# Mutating an antibody Fv against Succinivibrio TusC

The target is the TusC component (DsrF/TusC family) of the Succinivibrio sulfur relay complex.

Target sequence: MILIVISTSPLKSGVYIQGIEAALNIAESESESVTVFLDSEFSLSVNEETKGDEHVKRLKQLFLLDIDVYSDRPLCLDNISCLSRKELQKNADKEVVF

Starting Fv, with heavy chain (HC) and light chain (LC) each numbered sequentially: VH: EVQLVQSGAEVKKPGESLRISCKGSGYSFTKHPITWVRQMPGKGLEWMGRIHPRNSATNYSPSFQGHVTISADKSISTAYLQWSSLKASDTAMYYCAREALGPSGRFRYWGQGTLVTVSS VL: DIQMTQSPSSLSASVGDRVTITCRASQSISFALNWYQQKPGKAPKLLIYAAKTLQSGVPSRFSGSGSGTDFTLTISSLQPEDFATYYCQQGDINTPATFGQGTKVEIK

Predicted structure:
């Protein structure tokens, strides 16, 4: 399993887009599974005020494909629950941070 | 909207062949494996096997290995479950389901089911 | 293969009751445990996945807990539409999927 961590602010750069696209591409692969973890400035940017914003719309592409997504904090979105990064790392062969 | 639409109910005799279908729409068919699940009358759910439509890779439950064939035609977004020789014990409801792309292995989307009745 | 054992096999309850259903895996599946509701003549409906994540559109009275081998589905206040059969399913993608035997929840 590959763990994709998305940490960067969507207001500061488009790096989070690369993280979402990496997760989508890995999920289409038969040889690897993927889990996405949202933390830091990215997860802080997901709230009631921003739920209509581009970064949340892109994030929801993961839900349409039934890709597993977790966060460091409660978010105002369905299909996301909290887990620690350490707990997710126990089952990860590789971790990539965006 | 994601939908899985299965072929209609079948009434067959032991020894006959049968192929039932599951057509996916509202998503990229080749991105998700399709699973088949059996439910015998009054019984629970049994995972039969899966196919990945991109490359036709299959995995079978040991209980169904050699008894059924799972296949797909990606050009028409359709998966199939097939018997070469039906038995009376094959009488059941058969569901197809779309497999998640994450390690939780959940089935969010299901077909409506195909009732297969095998009797003399 | 991983065996999934549900308990109880059936239960009777009244509207408003708190209902608890347990599921035990024969070996650790971490949090790869999913819960389904099935009504007669209908396909199963996903309620909870990854042990505790509520599927979109599922009422908040449903909750899941557990990890490793022991898992619980809870209905905090049973409603008339909740009388159904419930299944757990292990989703470890390295093994064939398996379902528990089911728990029938009936009107008392």
């Amino acid at each position: 399993m590959i763990l994709i961590v998305i940490s960067t602010s969507p207001l500061k750069s488009g790096v989070y887009i690369q993280g979402i696209e990496a997760a989508l591409n890995i999920a289409e692969s038969e040889s690897e599974s993927v889990t996405v973890f949202l933390d830091s400035e990215f997860s802080l940017s997901v709230n009631e005020e921003t739920k209509g914003d581009e970064h949340v719309k892109r994030l929801k592409q993961l839900f349409l494909l039934d890709i597993d997504v977790y966060s460091d904090r409660p978010l105002c979105l369905d299909n996301i629950s909290c887990l620690s990064r350490k707990e997710l790392q126990k089952n990860a062969d590789k971790e990539v941070v965006f | 909207e994601v939908q899985l639409v299965q072929s209609g109910a079948e009434v067959k005799k032991p020894g006959e062949s049968l192929r039932i279908s599951c057509k996916g729409s509202g998503y990229s068919f080749t991105k998700h494996p399709i699973t088949w699940v059996r439910q015998m009358p009054g019984k629970g759910l049994e995972w039969m096997g899966r196919i990945h439509p991109r490359n036709s890779a299959t995995n079978y439950s040991p209980s169904f290995q050699g008894h059924v064939t799972i296949s797909a035609d990606k050009s028409i977004s359709t998966a199939y479950l097939q018997w070469s020789s039906l038995k009376a014990s094959d009488t059941a409801m058969y569901y197809c389901a779309r497999e998640a792309l994450g390690p939780s292995g959940r089935f969010r989307y299901w077909g409506q089911g195909t009732l297969v009745t095998v009797s003399s | 293969d991983i065996q999934m054992t549900q308990s109880p096999s059936s239960l009777s309850a009244s509207v408003g009751d708190r209902v608890t259903i347990t599921c035990r895996a024969s070996q650790s599946i971490s949090f790869a445990l999913n819960w389904y509701q099935q009504k007669p003549g209908k396909a199963p409906k996903l309620l909870i996945y990854a042990a505790k994540t509520l599927q979109s559109g599922v009422p908040s009275r449903f909750s899941g807990s557990g990890s490793g081998t022991d898992f619980t589905l809870t209905i905090s206040s049973l409603q008339p539409e909740d009388f159904a059969t419930y299944y757990c399913q292990q989703g470890d993608i390295n093994t064939p999927a398996t379902f528990g035997q089911g728990t029938k929840v009936e009107i008392k």

All structures and effects on binding described here are computer predictions, with no laboratory measurement behind them.

## 1. HC K31D

HC K31, in CDR-H1, lies against target E28 and forms a salt bridge with it. With aspartate in its place, binding to the target drops, per the model.

The variant has no reliable pose, so its contacts can't be read. The likely problem is charge: an attractive pair becomes two carboxylates that repel. The starting design remains the incumbent, meaning the best so far.

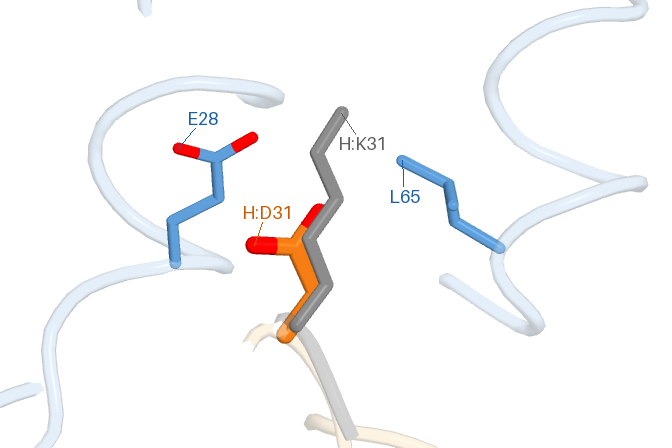
HC K31D overlaid on the incumbent's pose near target E28 and L65, with the old side chain gray, the new one orange and target residues blue. Dashes in these pictures mark polar contacts in a single prediction; the description keeps to bonds found in a majority of the models.

## 2. LC T53I

LC T53, in CDR-L2, rests against target N79, I80 and S81 and hydrogen bonds to S81. Where T53I is made, predicted affinity slips.

The model can't place this variant with confidence. Isoleucine keeps threonine's β-branch but adds bulk and has no hydroxyl, so it probably suits this partly polar target loop less well. Threonine stays.

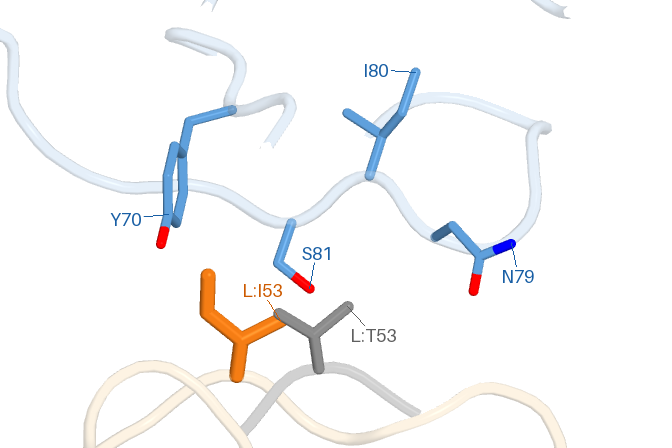
LC T53I beside target Y70, N79, I80 and S81.

## 3. HC S104K

HC S104, in CDR-H3, hydrogen bonds to target D68 through both its backbone and its side chain. Against the target, S104K makes for a worse predicted binder, and it is dropped.

No dependable pose emerges. A lysine near an aspartate sounds attractive, but serine holds its hydroxyl close to the backbone, letting both groups reach D68. Lysine's charge sits at the end of a long, flexible chain that presumably can't reproduce that geometry.

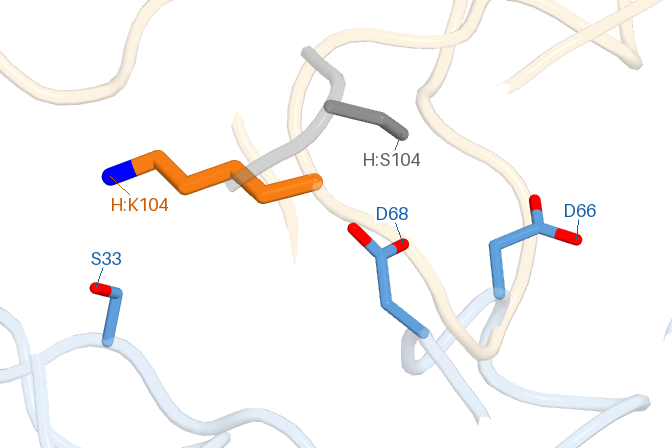
HC S104K superimposed on the incumbent's pose, with target S33, D66 and D68.

## 4. HC L101P

HC L101, also in CDR-H3, makes nonpolar contact with target A27 and L65, both helical residues. Given L101P, the variant is expected to fall short of the incumbent in binding.

Its placement is too uncertain to interpret. Proline lacks leucine's reach, removes a backbone NH and constrains the loop, any of which could spoil the fit. Leucine is retained.

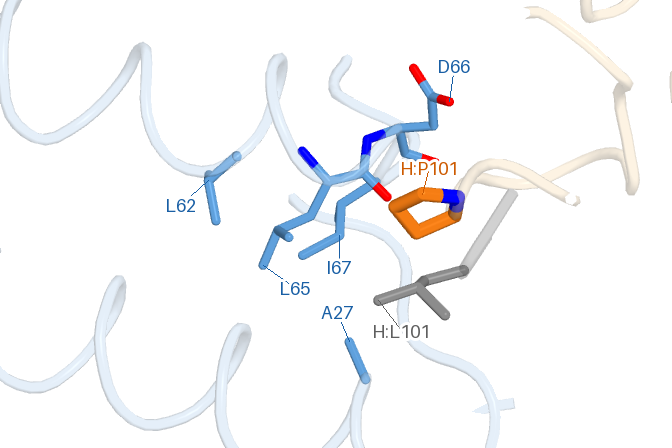
HC L101P laid over the incumbent's pose, among target A27, L62, L65, D66 and I67.

## 5. LC T53Y

This mutation puts an aromatic ring in place of the threonine that touches target N79 through S81. By the model's reckoning, T53Y is a weaker binder than the incumbent.

Again there is no trustworthy pose. Tyrosine has a hydroxyl, but much farther from the backbone. Taken with T53I, this suggests that the site prefers a small side chain with a short reach to target S81, so T53 stays.

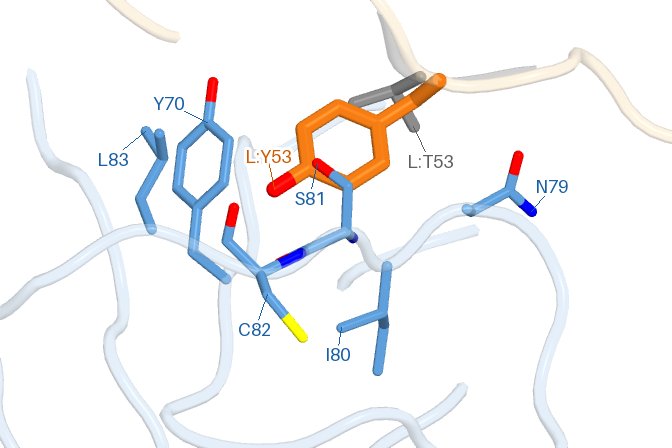
LC T53Y overlaid on the incumbent's pose, next to target Y70 and N79 through L83.

## 6. HC H52N

HC H52, in CDR-H2, leans on target E30. When asparagine is tried here, modelled binding drops, and the incumbent stands.

The model doesn't settle on a binding arrangement. Asparagine can mimic some of histidine's hydrogen bonding, so the missing ingredient may be the ring's broader contact surface.

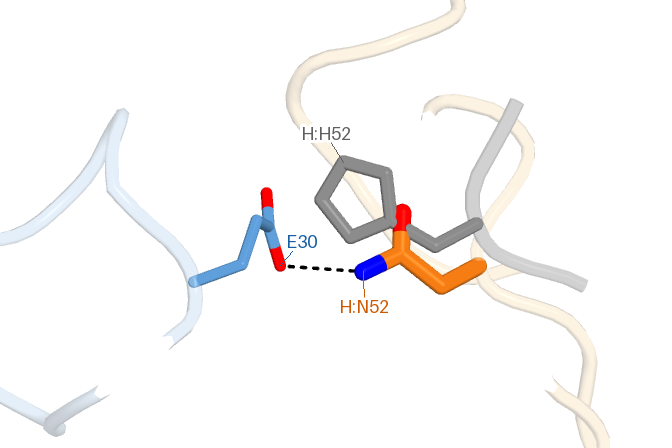
HC H52N and target E30.

## 7. LC F31P

LC F31, in CDR-L1, sits against target Y70 and L83. Where proline replaces it, computed affinity slips.

This pose is also unresolved. An aromatic ring is a natural partner for a tyrosine and a leucine, and proline probably covers too little of that patch while also restricting the CDR backbone. Phenylalanine stays.

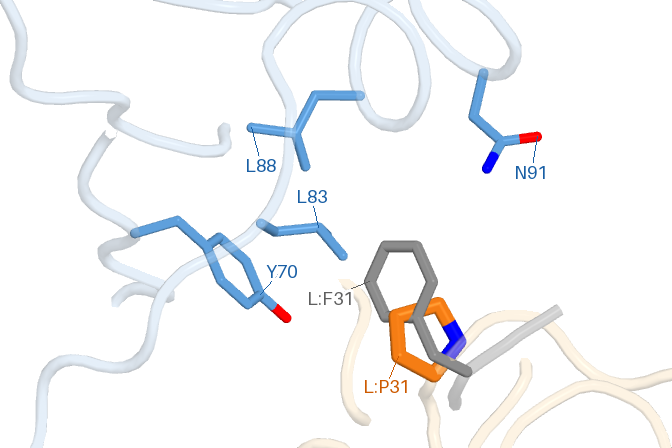
LC F31P with target Y70, L83, L88 and N91.

## 8. LC A32L

The next residue along CDR-L1, A32, has no consistent contact with the target. A32L makes for a better binder in the prediction and becomes the incumbent.

Leucine makes no consistent target contact either, and a backbone hydrogen bond between HC G102 and target D66 disappears. The contacts therefore don't explain the gain. One possibility is that the larger side chain fills space within the Fv and steadies nearby loops.

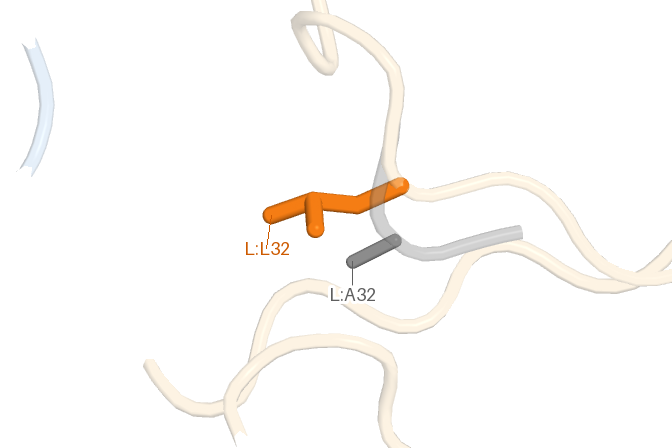
LC A32L, with no target residue near enough to draw.

## 9. LC L54Y

LC L54, in CDR-L2, only grazes target D78 and N79. Given L54Y, the variant is expected to surpass the incumbent, and the mutation is carried forward with LC A32L.

The backbone of LC Y54 now hydrogen bonds to the backbone of target N79. LC Y49 and S56 also gain hydrogen bonds to N79 relative to design 8. Since the new bond at position 54 doesn't use the ring, the benefit may come from how CDR-L2 settles against this polar loop once leucine is gone.

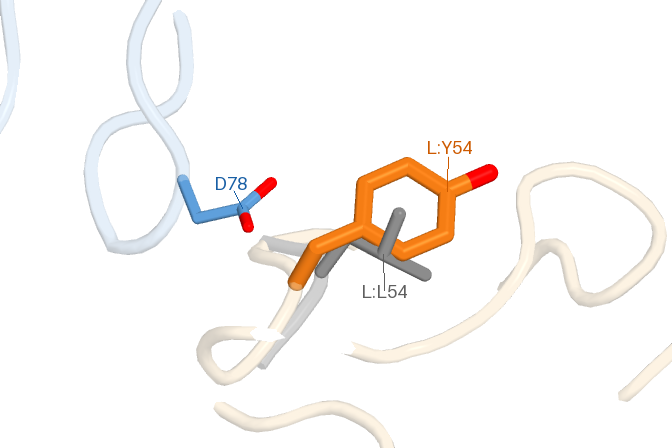
LC L54Y near target D78.

## 10. LC D92S

LC D92, in CDR-L3, makes no lasting contact with the target. By the model's reckoning, D92S binds more strongly than the incumbent, so it joins the two retained mutations.

Serine doesn't engage the target either, and HC H52 loses a hydrogen bond to target E30, so the contacts offer no explanation. Removing a negative charge might help against a site rich in acidic residues, or it might alter the Fv's own loop packing.

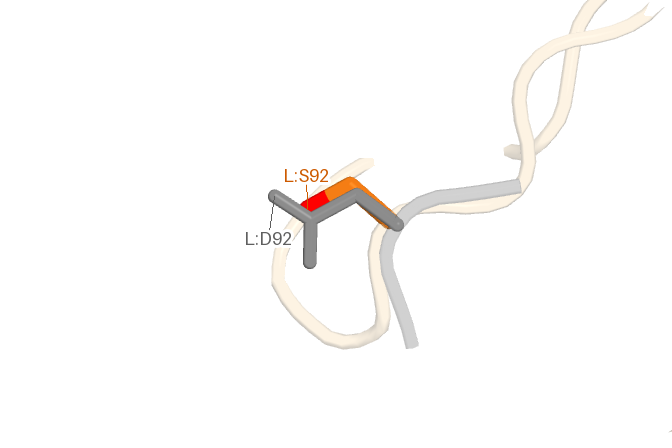
LC D92S, with no target residue within drawing range.

## 11. HC Y109H

HC Y109, at the end of CDR-H3, brushes target D66. With histidine there, binding holds steady, per the model.

HC H109 makes the same marginal contact, which suggests that either ring will do at this peripheral position. The incumbent keeps tyrosine.

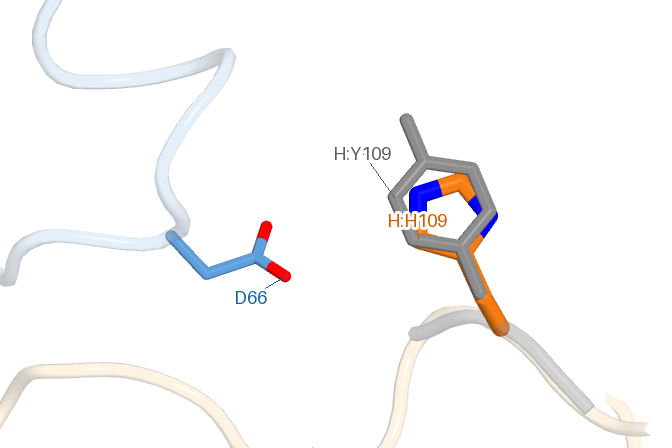
HC Y109H beside target D66.

## 12. LC Y54Q

In the incumbent, LC Y54 shares a backbone hydrogen bond with target N79. Where Y54Q is made, predicted affinity is preserved.

Glutamine only skims N79, and LC Y49 loses a hydrogen bond to that residue, while HC R54 loses its packing against target E30. In exchange, LC Q55 hydrogen bonds to target N79, LC K52 meets target L83, and LC S56 meets target D78.

These changes may roughly cancel. Neither the ring nor that particular backbone bond appears essential, and tyrosine and glutamine may both help simply by being more polar than the original leucine. LC Y54 stays.

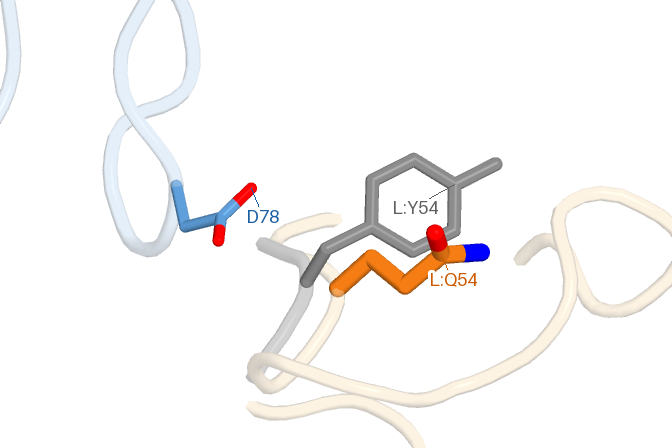
LC Y54Q near target D78.

## 13. HC R54Y

Over in the heavy chain's CDR-H2, the incumbent's R54 lies along target E30 and forms a salt bridge with it. Against the target, R54Y makes for an essentially unchanged binder in the model.

Tyrosine keeps the packing against E30 but can't form the salt bridge. That ion pair seems to add little overall, or the ring makes up for it. Arginine is kept.

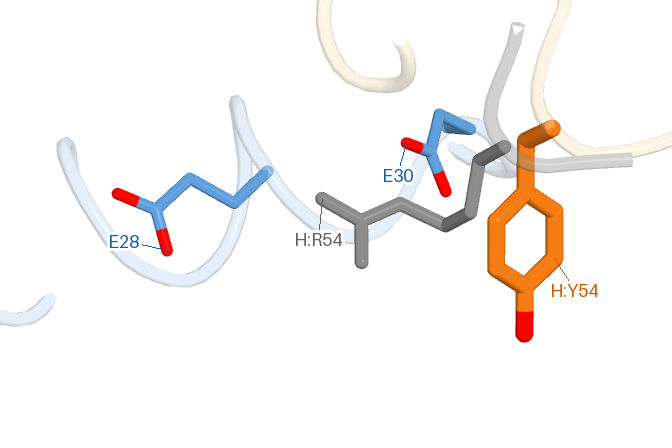
HC R54Y with target E28 and E30.

## 14. HC P103H

HC P103, in the middle of CDR-H3, rests against target D68. Given P103H, the variant is expected to fall far short of the incumbent and is discarded.

Several hydrogen bonds actually appear: from the HC H103 backbone to target D68, from HC H52 to target E30, and between the backbones of HC G102 and target D66. But HC L101 switches its backbone bond from target D66 to L65, and HC R106 loses its salt bridge to D66. Proline probably holds the loop in a shape that serves D66 well, and the new bonds don't appear to compensate.

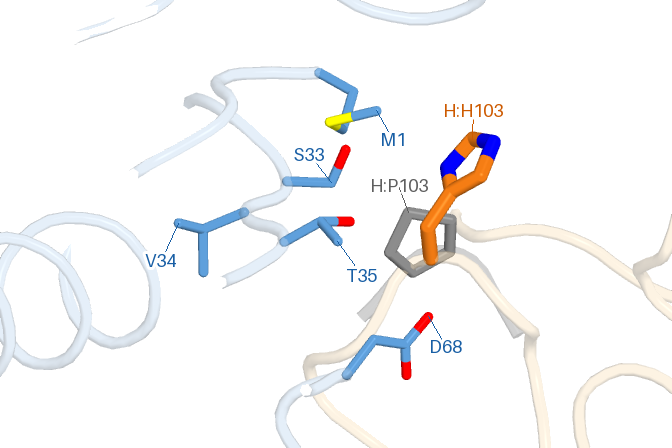
HC P103H with target M1, S33, V34, T35 and D68.

## 15. HC L101R

In the incumbent, HC L101 touches target A27 and shares a backbone hydrogen bond with target D66. By the model's reckoning, L101R is a much weaker binder.

Arginine still touches A27 and hydrogen bonds to the backbones of target A27 and S29, while HC H52 gains a bond to target E30. However, the backbone bond at HC 101 moves from target D66 to L65, as in design 14. Alongside L101P, this suggests that leucine's size and nonpolar shape help seat CDR-H3, so it stays.

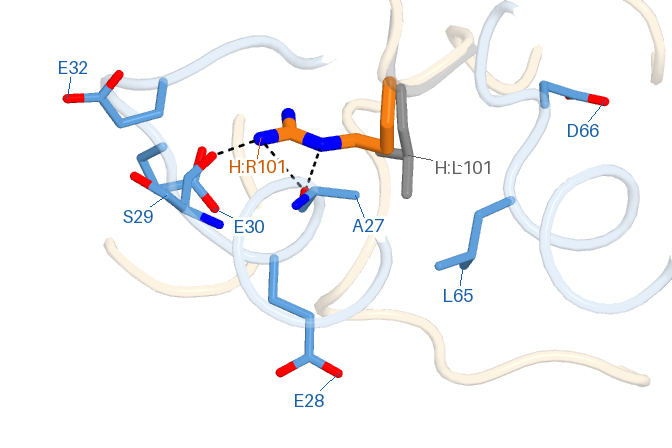
HC L101R among target A27, E28, S29, E30, E32, L65 and D66.

## What this target wants

The best design overall is design 10, carrying LC A32L, L54Y and D92S. It is predicted to bind far better than the starting Fv, with moderate confidence in the modelled interface.

Final sequence: VH: EVQLVQSGAEVKKPGESLRISCKGSGYSFTKHPITWVRQMPGKGLEWMGRIHPRNSATNYSPSFQGHVTISADKSISTAYLQWSSLKASDTAMYYCAREALGPSGRFRYWGQGTLVTVSS VL: DIQMTQSPSSLSASVGDRVTITCRASQSISFLLNWYQQKPGKAPKLLIYAAKTYQSGVPSRFSGSGSGTDFTLTISSLQPEDFATYYCQQGSINTPATFGQGTKVEIK

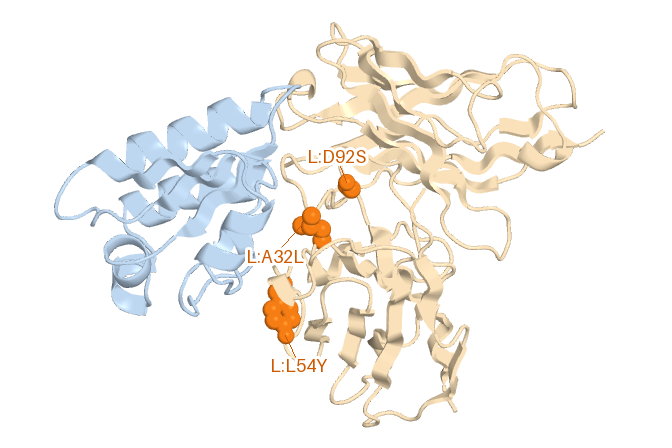
The final complex, with the target pale blue, the binder pale orange and side chains that differ from the start as orange spheres.

The predictions favor an intact CDR-H3 facing target D66 and D68. HC R98, R106 and R108 all form salt bridges with D66, and R106 also reaches D68, though none of these arginines was mutated. Around them, the model prefers nonpolar leucine at HC 101, rigid proline at HC 103 and small, hydrogen-bonding serine at HC 104.

Near target E28 and E30, it favors lysine over an acid at HC 31 and histidine over asparagine at HC 52. HC 54 accepts arginine or tyrosine, and HC 109 accepts tyrosine or histidine.

On the light chain, the predictions favor aromatic F31 against target Y70, L83 and L88, and compact, polar T53 against the target loop from N79 to S81. Tyrosine or glutamine suits LC 54. Leucine at LC 32 and serine at LC 92 appear to help indirectly, so positions outside the contact surface deserve attention.

The mutations to avoid, on these predictions, are an acid facing target E28, extra bulk at LC 53, proline at HC 101 or LC 31, and the loss of HC P103. Long cationic side chains at HC 101 or 104 also fare poorly despite the acidic surroundings, and extra hydrogen bonds don't appear to make up for a disturbed CDR-H3.